The target, protein BRASSINOSTEROID INSENSITIVE 1 from Oleaceae (possibly a single domain): MQQILLNNKNFAGSIPPSLCNNSKLQTLQMDYNFINGNIPQEIGNHSDLESISVKYNLLIGSIPFGIFNMSYLRVLDFSANSLSRMLPENMCDNIQKLTEIYLSLNQLSGQIPSNIYKCRNLEGLSLSYNHFSGSIP

The starting design, a 94-residue minibinder: MVEGVSEDFPRRFAERLREAFPDVRSYRDASDAQIAEVYADLRAEVESDPAKLRELWDVMERLDRFGWRPGRRSGRPDDPEAEELVRALDALLR

The site is mostly loops, displaying the target's aromatic Y32, F34, Y56 and Y129 among polar groups such as N8, N10 and K55. Binder helix 3 covers the first three rings, helix 2 spans target Y56, L105 and Y129, and a binder loop reaches the target's strand residues Y102 and S126.

All structures and effects described here come from computation, and none from experiment. Each round alters the reference, the best design so far, and is compared with it.

## Round 1: Positions 43 and 61

R43K/E61Y has a neutral predicted effect and is not kept. In helix 2, binder R43 hydrogen-bonds to the backbone of target N57 and A80, whereas lysine finds no lasting partner. In helix 3, tyrosine trades binder E61's hydrogen bond to target N8 for packing and still touches target Y32. Added packing may offset the lost bonds.

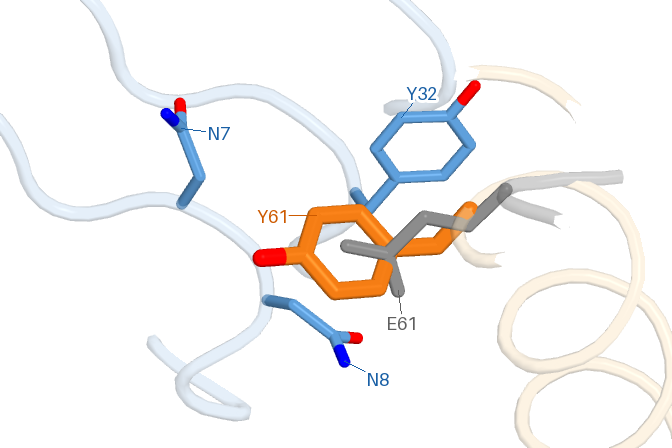
E61Y, with the old side chain gray, the new one orange and target N7, N8 and Y32 blue. Dashes in these pictures mark polar contacts in a single prediction; the text goes by what most predictions agree on, which may be fewer bonds.

## Round 2: Positions 43 and 54

R43N/R54D is predicted to impair binding severely. Binder R54, in helix 3, normally lies against target F34 and hydrogen-bonds to target N8, N10 and the Y32 backbone. The variant cannot be placed reliably, so its contacts are unknown. Two short side chains probably cannot span the distances the arginines bridge, and the reference stands.

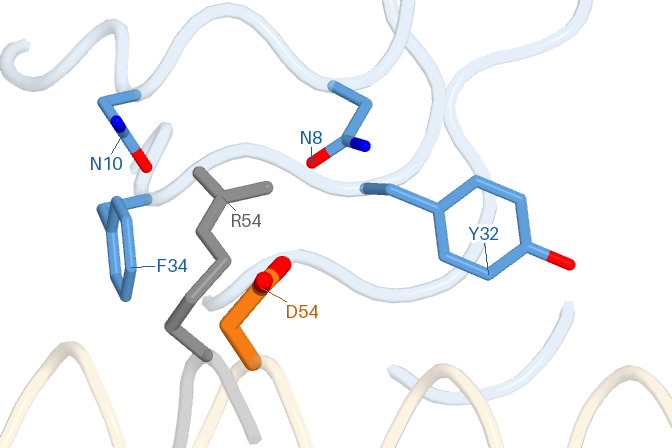
R54D beside target N8, N10, Y32 and F34.

## Round 3: Positions 40 and 43

With A40S/R43V, predicted binding is essentially unchanged, and the starting design remains the reference. Valine gives up the arginine's bonds to the target backbone, while serine, also in helix 2, adds a hydrogen bond to target Y129 where alanine only packs. The two changes may cancel.

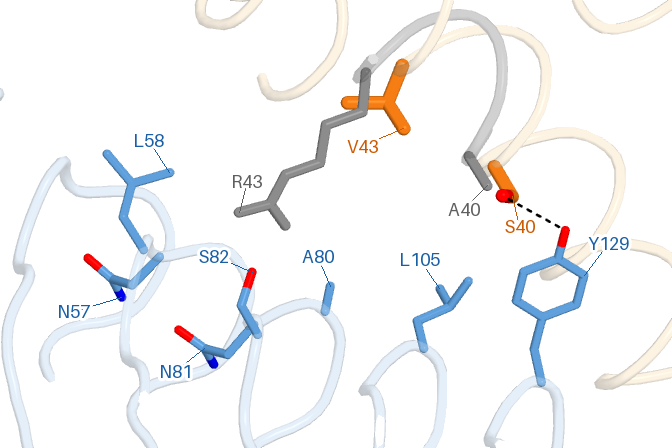
A40S/R43V with target N57, A80, L105 and Y129.

## Round 4: Positions 39 and 61

Y39E/E61N is computed to be unfavorable and is dropped. From helix 2, binder Y39 touches target Y56, A80 and L105, of which glutamate retains only Y56. Asparagine at binder position 61 loses the bond to target N8. Since round 1 tolerates losing that bond, replacing a ring with a charge on a largely nonpolar patch is the likelier cause.

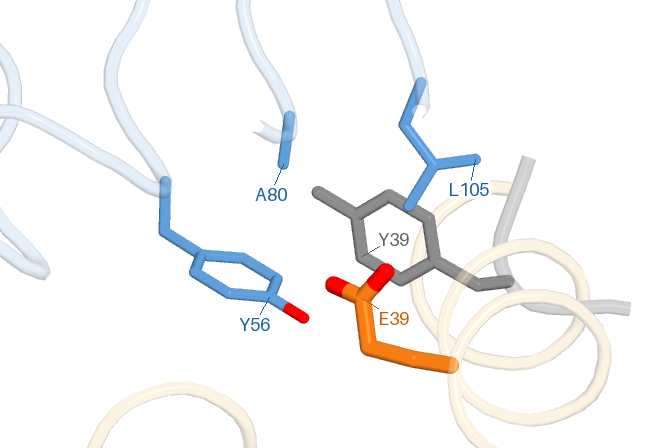
Y39E against target Y56, A80 and L105.

## Round 5: Positions 10 and 52

P10M/K52L is predicted to improve binding and becomes the reference. Neither position, in helices 1 and 3 respectively, holds a target contact before or after. Elsewhere, binder R43 gains a hydrogen bond to target S82, binder W57 gains one to the target N33 backbone, and binder L53 meets target L58. Binder A36 and E61 release target L105 and N8, respectively. The helices may settle differently, but direct contacts do not explain the gain.

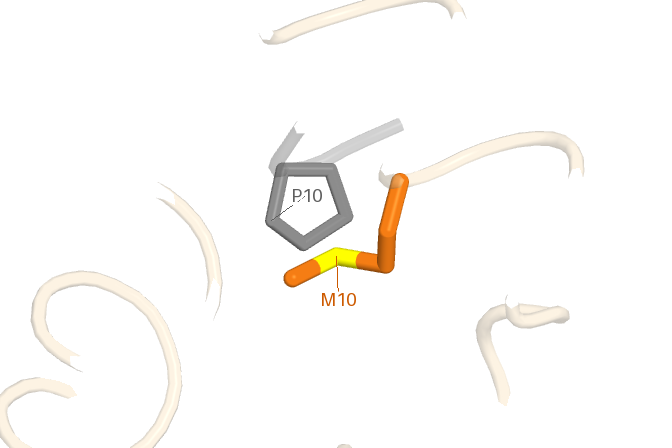
P10M, with no target residue near enough to draw.

## Round 6: Positions 57 and 58

The W57S/D58T variant is expected to be a much weaker binder and is discarded. Binder W57, in helix 3, nestles among target Y32, F34, Y56 and N57 and bonds to the N33 backbone. Serine merely grazes target Y32, and the binder shifts. Binder D58 has only a glancing contact with target N8 to lose, so the missing indole probably dominates.

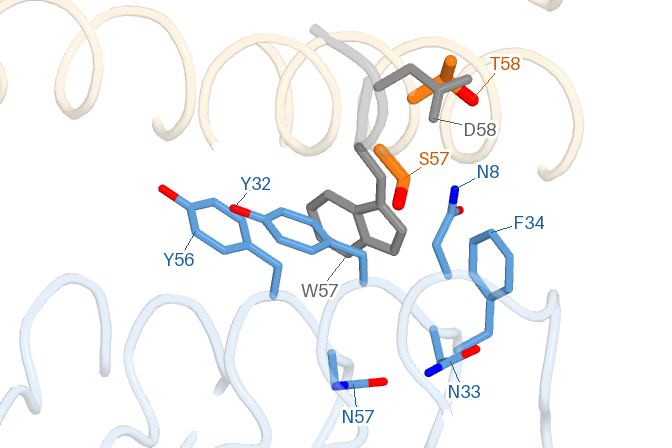
W57S/D58T near target N8, Y32, F34 and Y56.

## Round 7: Positions 43 and 64

For R43E/D64N, the predicted effect is strongly negative, and the reference holds. No dependable pose emerges, leaving only the old contacts as a guide. Glutamate cannot donate the arginine's hydrogen bonds, and neutral asparagine cannot reproduce the salt bridge from binder D64, in helix 3, to target K55.

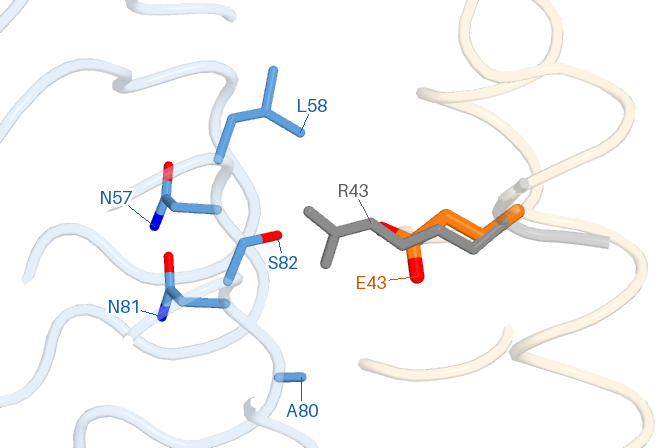
R43E laid onto the reference pose, near target N57, A80 and S82.

## Round 8: Positions 43 and 47

R43Q/E47M is predicted to impair binding and is set aside. Glutamine just brushes target L58, replacing none of the arginine's bonds to target N57, A80 and S82. Binder loop position 47 has no stable target contact in either form, which points tentatively to those lost bonds.

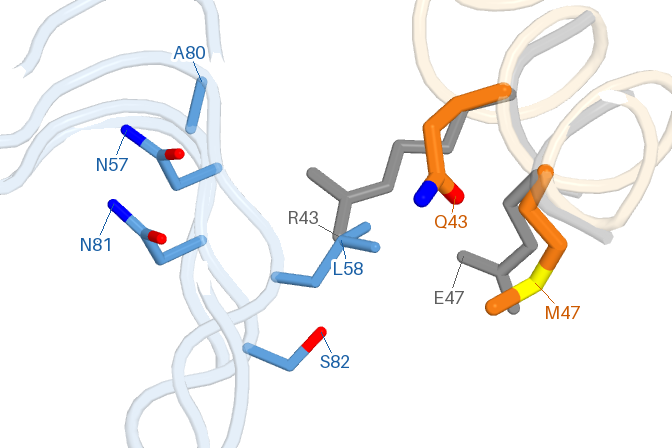
R43Q/E47M with target N57, L58, A80 and S82.

## Round 9: Positions 39 and 69

Y39R/R69K is computed to be highly unfavorable and is not adopted. The new arginine hydrogen-bonds to target Y32, abandoning the tyrosine's packing against target Y56 and L105. The binder moves, losing contacts with target L58, S82 and Y129. Binder loop position 69 engages the target in neither design, so the lost ring is the more plausible cause.

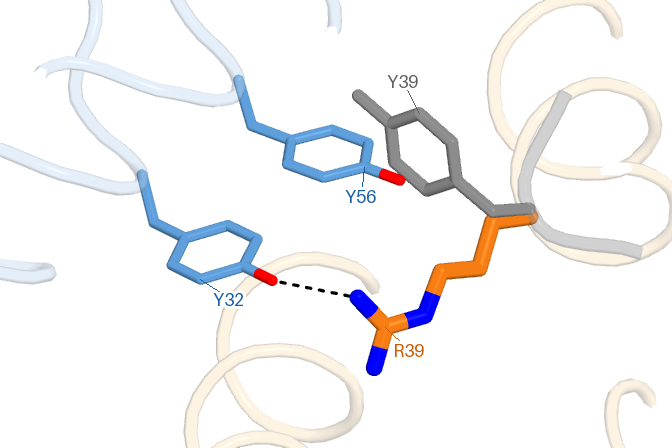
Y39R near target Y32 and Y56, with the old binder laid onto the new pose.

## Round 10: Positions 54 and 69

The predicted effect of R54L/R69W is negative, leaving the reference in place. Leucine still rests on target F34 but cannot make the arginine's bonds to target N8, N10 and Y32. Tryptophan adds a bond to target Y56 and packing against target L105, while binder W57 loses contact with target F34. The additions apparently fail to cover the losses.

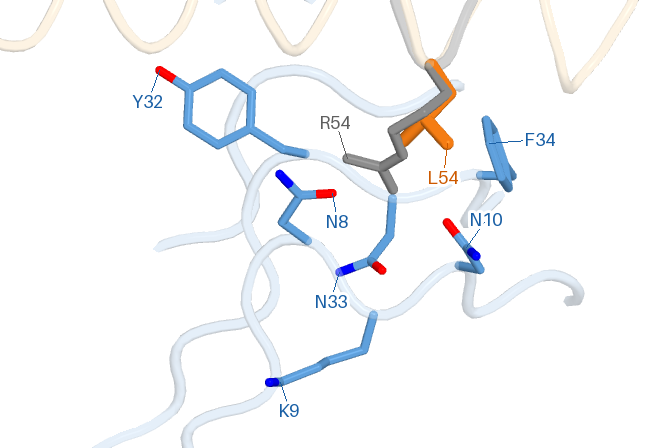
R54L beside target N8, N10, Y32 and F34.

## Round 11: Positions 50 and 69

The P50R/R69K variant is expected to be a stronger binder and is carried forward as the reference. Early in helix 3, proline hardly reaches target F34, whereas arginine lies against it, as suits a long side chain with a flat cationic tip. Binder D32 also gains packing and a hydrogen bond with target Y129. Binder K69 has no persistent target partner, so position 50 is the likelier contributor, though it is never changed alone.

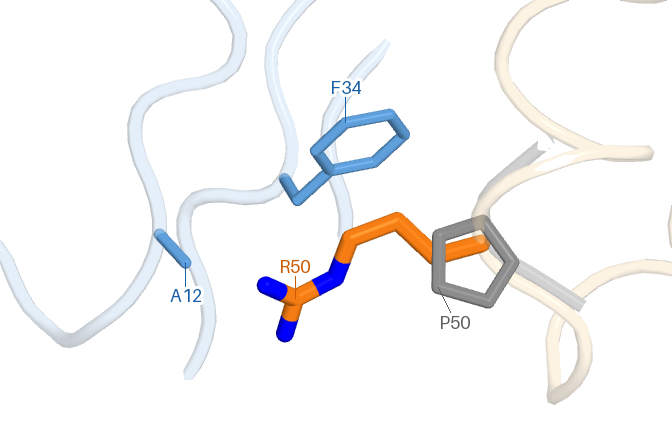
P50R next to target A12 and F34.

## Round 12: Positions 43 and 72

R43T/R72P is predicted to impair binding greatly and is rejected. Threonine forfeits the bonds to target N57, A80 and S82, and binder D32 loses its bond to target Y129. In the binder loop, proline preserves the arginine's contact with target Y102 and adds target D77, but it may also constrain the backbone unhelpfully.

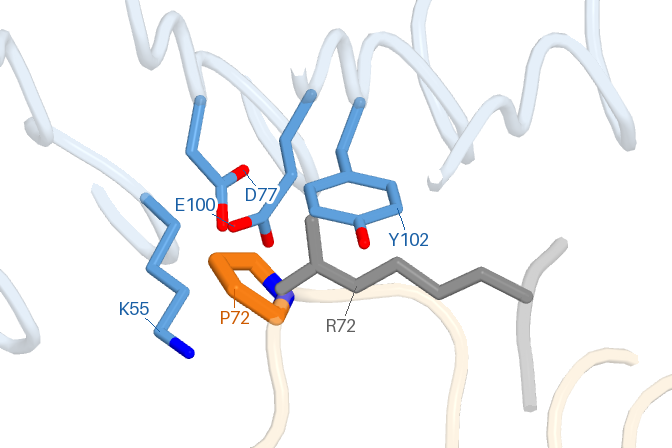
R72P near target D77 and Y102, with the old binder laid onto the new pose.

## Round 13: Positions 32 and 39

D32N/Y39F is computed to be unfavorable, so the reference stays. Phenylalanine preserves the tyrosine's packing against target Y56, A80 and L105. Asparagine, also in helix 2, scarcely meets target Y129. The charged aspartate is plausibly the better hydrogen-bond acceptor, although a role for binder Y39's hydroxyl cannot be excluded.

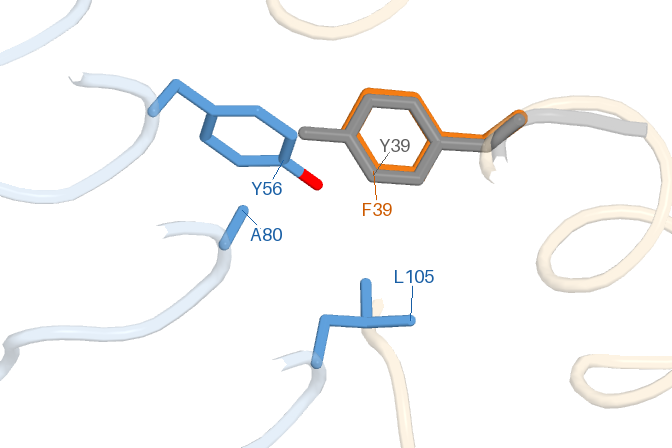
Y39F against target Y56, A80 and L105.

## Round 14: Positions 43 and 53

R43F/L53M has a negative predicted effect and is not retained. Phenylalanine exchanges the arginine's hydrogen bonds for contact with target L58. In helix 3, methionine keeps the leucine's contact with target F34 but loses target L58. This rearranged nonpolar packing seems a poor trade for the polar bonds.

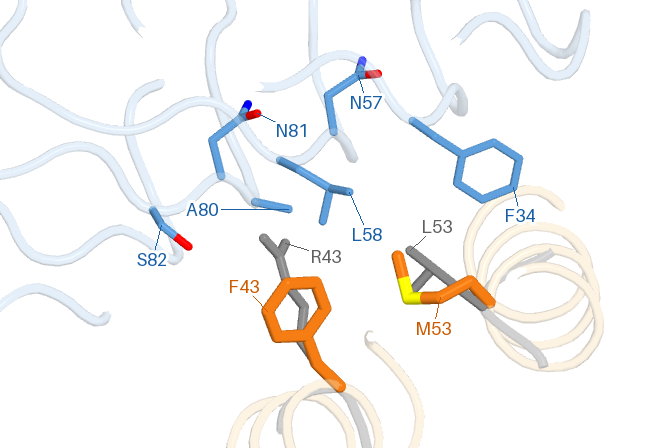
R43F/L53M with target F34, N57, L58 and S82.

## Round 15: Positions 36 and 57

A36G/W57Y is expected to give a far weaker binder and is dropped. Tyrosine reproduces most of the tryptophan's contacts, including bonds to the backbone of target N33 and Y56, but misses target N57. Glycine removes a methyl group resting on target Y129, and binder D32 and P70 also leave that ring. A loosened helix 2 may matter as much as the smaller aromatic.

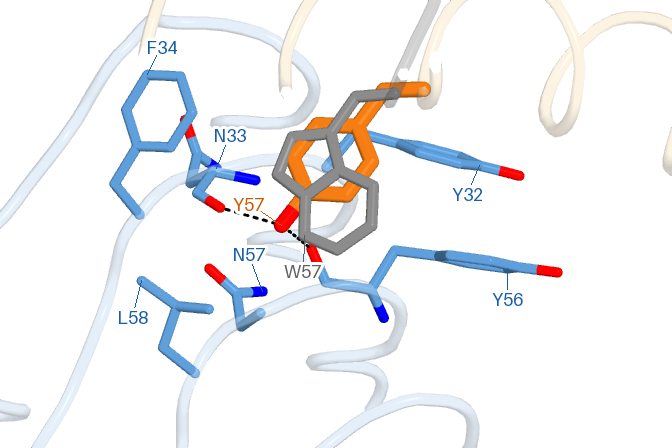
W57Y among target Y32, N33, F34, Y56 and N57.

## Round 16: Positions 43 and 61 again

For R43K/E61V, the predicted effect is strongly negative, and the reference is unchanged. Valine maintains the glutamate's contact with target Y32, but lysine only skims target N57, L58 and S82. Binder D32 and W57 lose bonds to target Y129 and Y56, respectively. Lysine is tolerated in round 1, so either valine is costly or the arginine matters more in this reference.

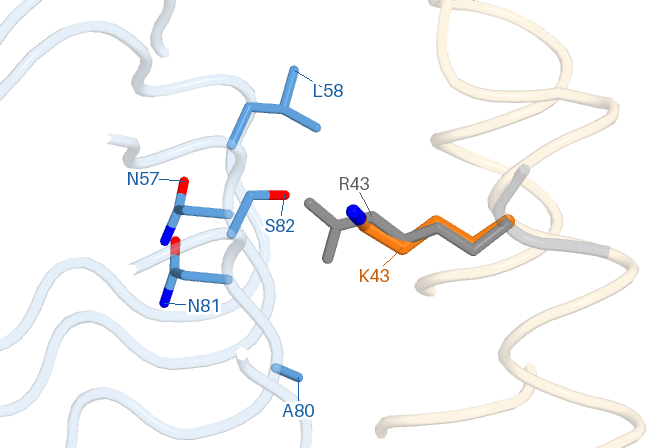
R43K beside target N57, L58, A80 and S82.

## The final design

The best design is that of round 11. It carries P10M/P50R/K52L/R69K and is predicted to bind far better than the start.

Its sequence: MVEGVSEDFMRRFAERLREAFPDVRSYRDASDAQIAEVYADLRAEVESDRALLRELWDVMERLDRFGWKPGRRSGRPDDPEAEELVRALDALLR

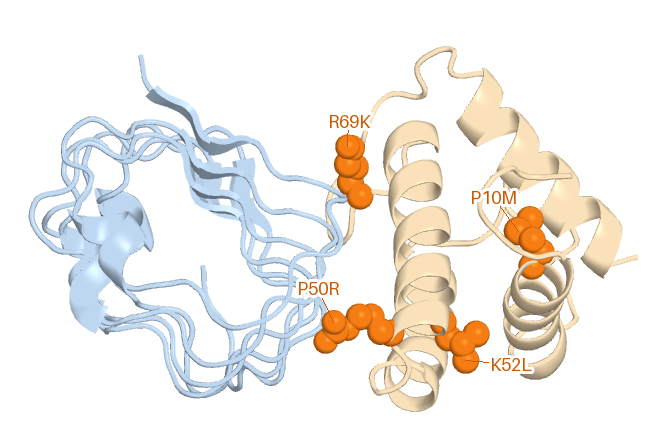
The final complex, with the target pale blue, the binder pale orange and the substituted side chains as orange spheres.

## What the target wants

The predictions favor a binder that covers the target's exposed rings and hydrogen-bonds to the loops around them. Because substitutions come in pairs, individual roles remain inferences. The core appears to be a large aromatic at binder position 57, with tryptophan favored among target Y32, F34 and Y56, and an aromatic at position 39 over target Y56, A80 and L105. Binder R50 and L53 add cover for target F34.

Around this core, the predictions favor long hydrogen-bond donors at binder R43 and R54, although R43 appears replaceable in the starting design. They also favor carboxylates at binder D32 and D64, facing target Y129 and K55, and the indirectly acting binder pair M10 and L52. The changes to avoid are a small residue at binder position 57, a charge at 39, shorter replacements for R43 or R54 and, less certainly, neutralized aspartates, glycine at 36 or proline at 72.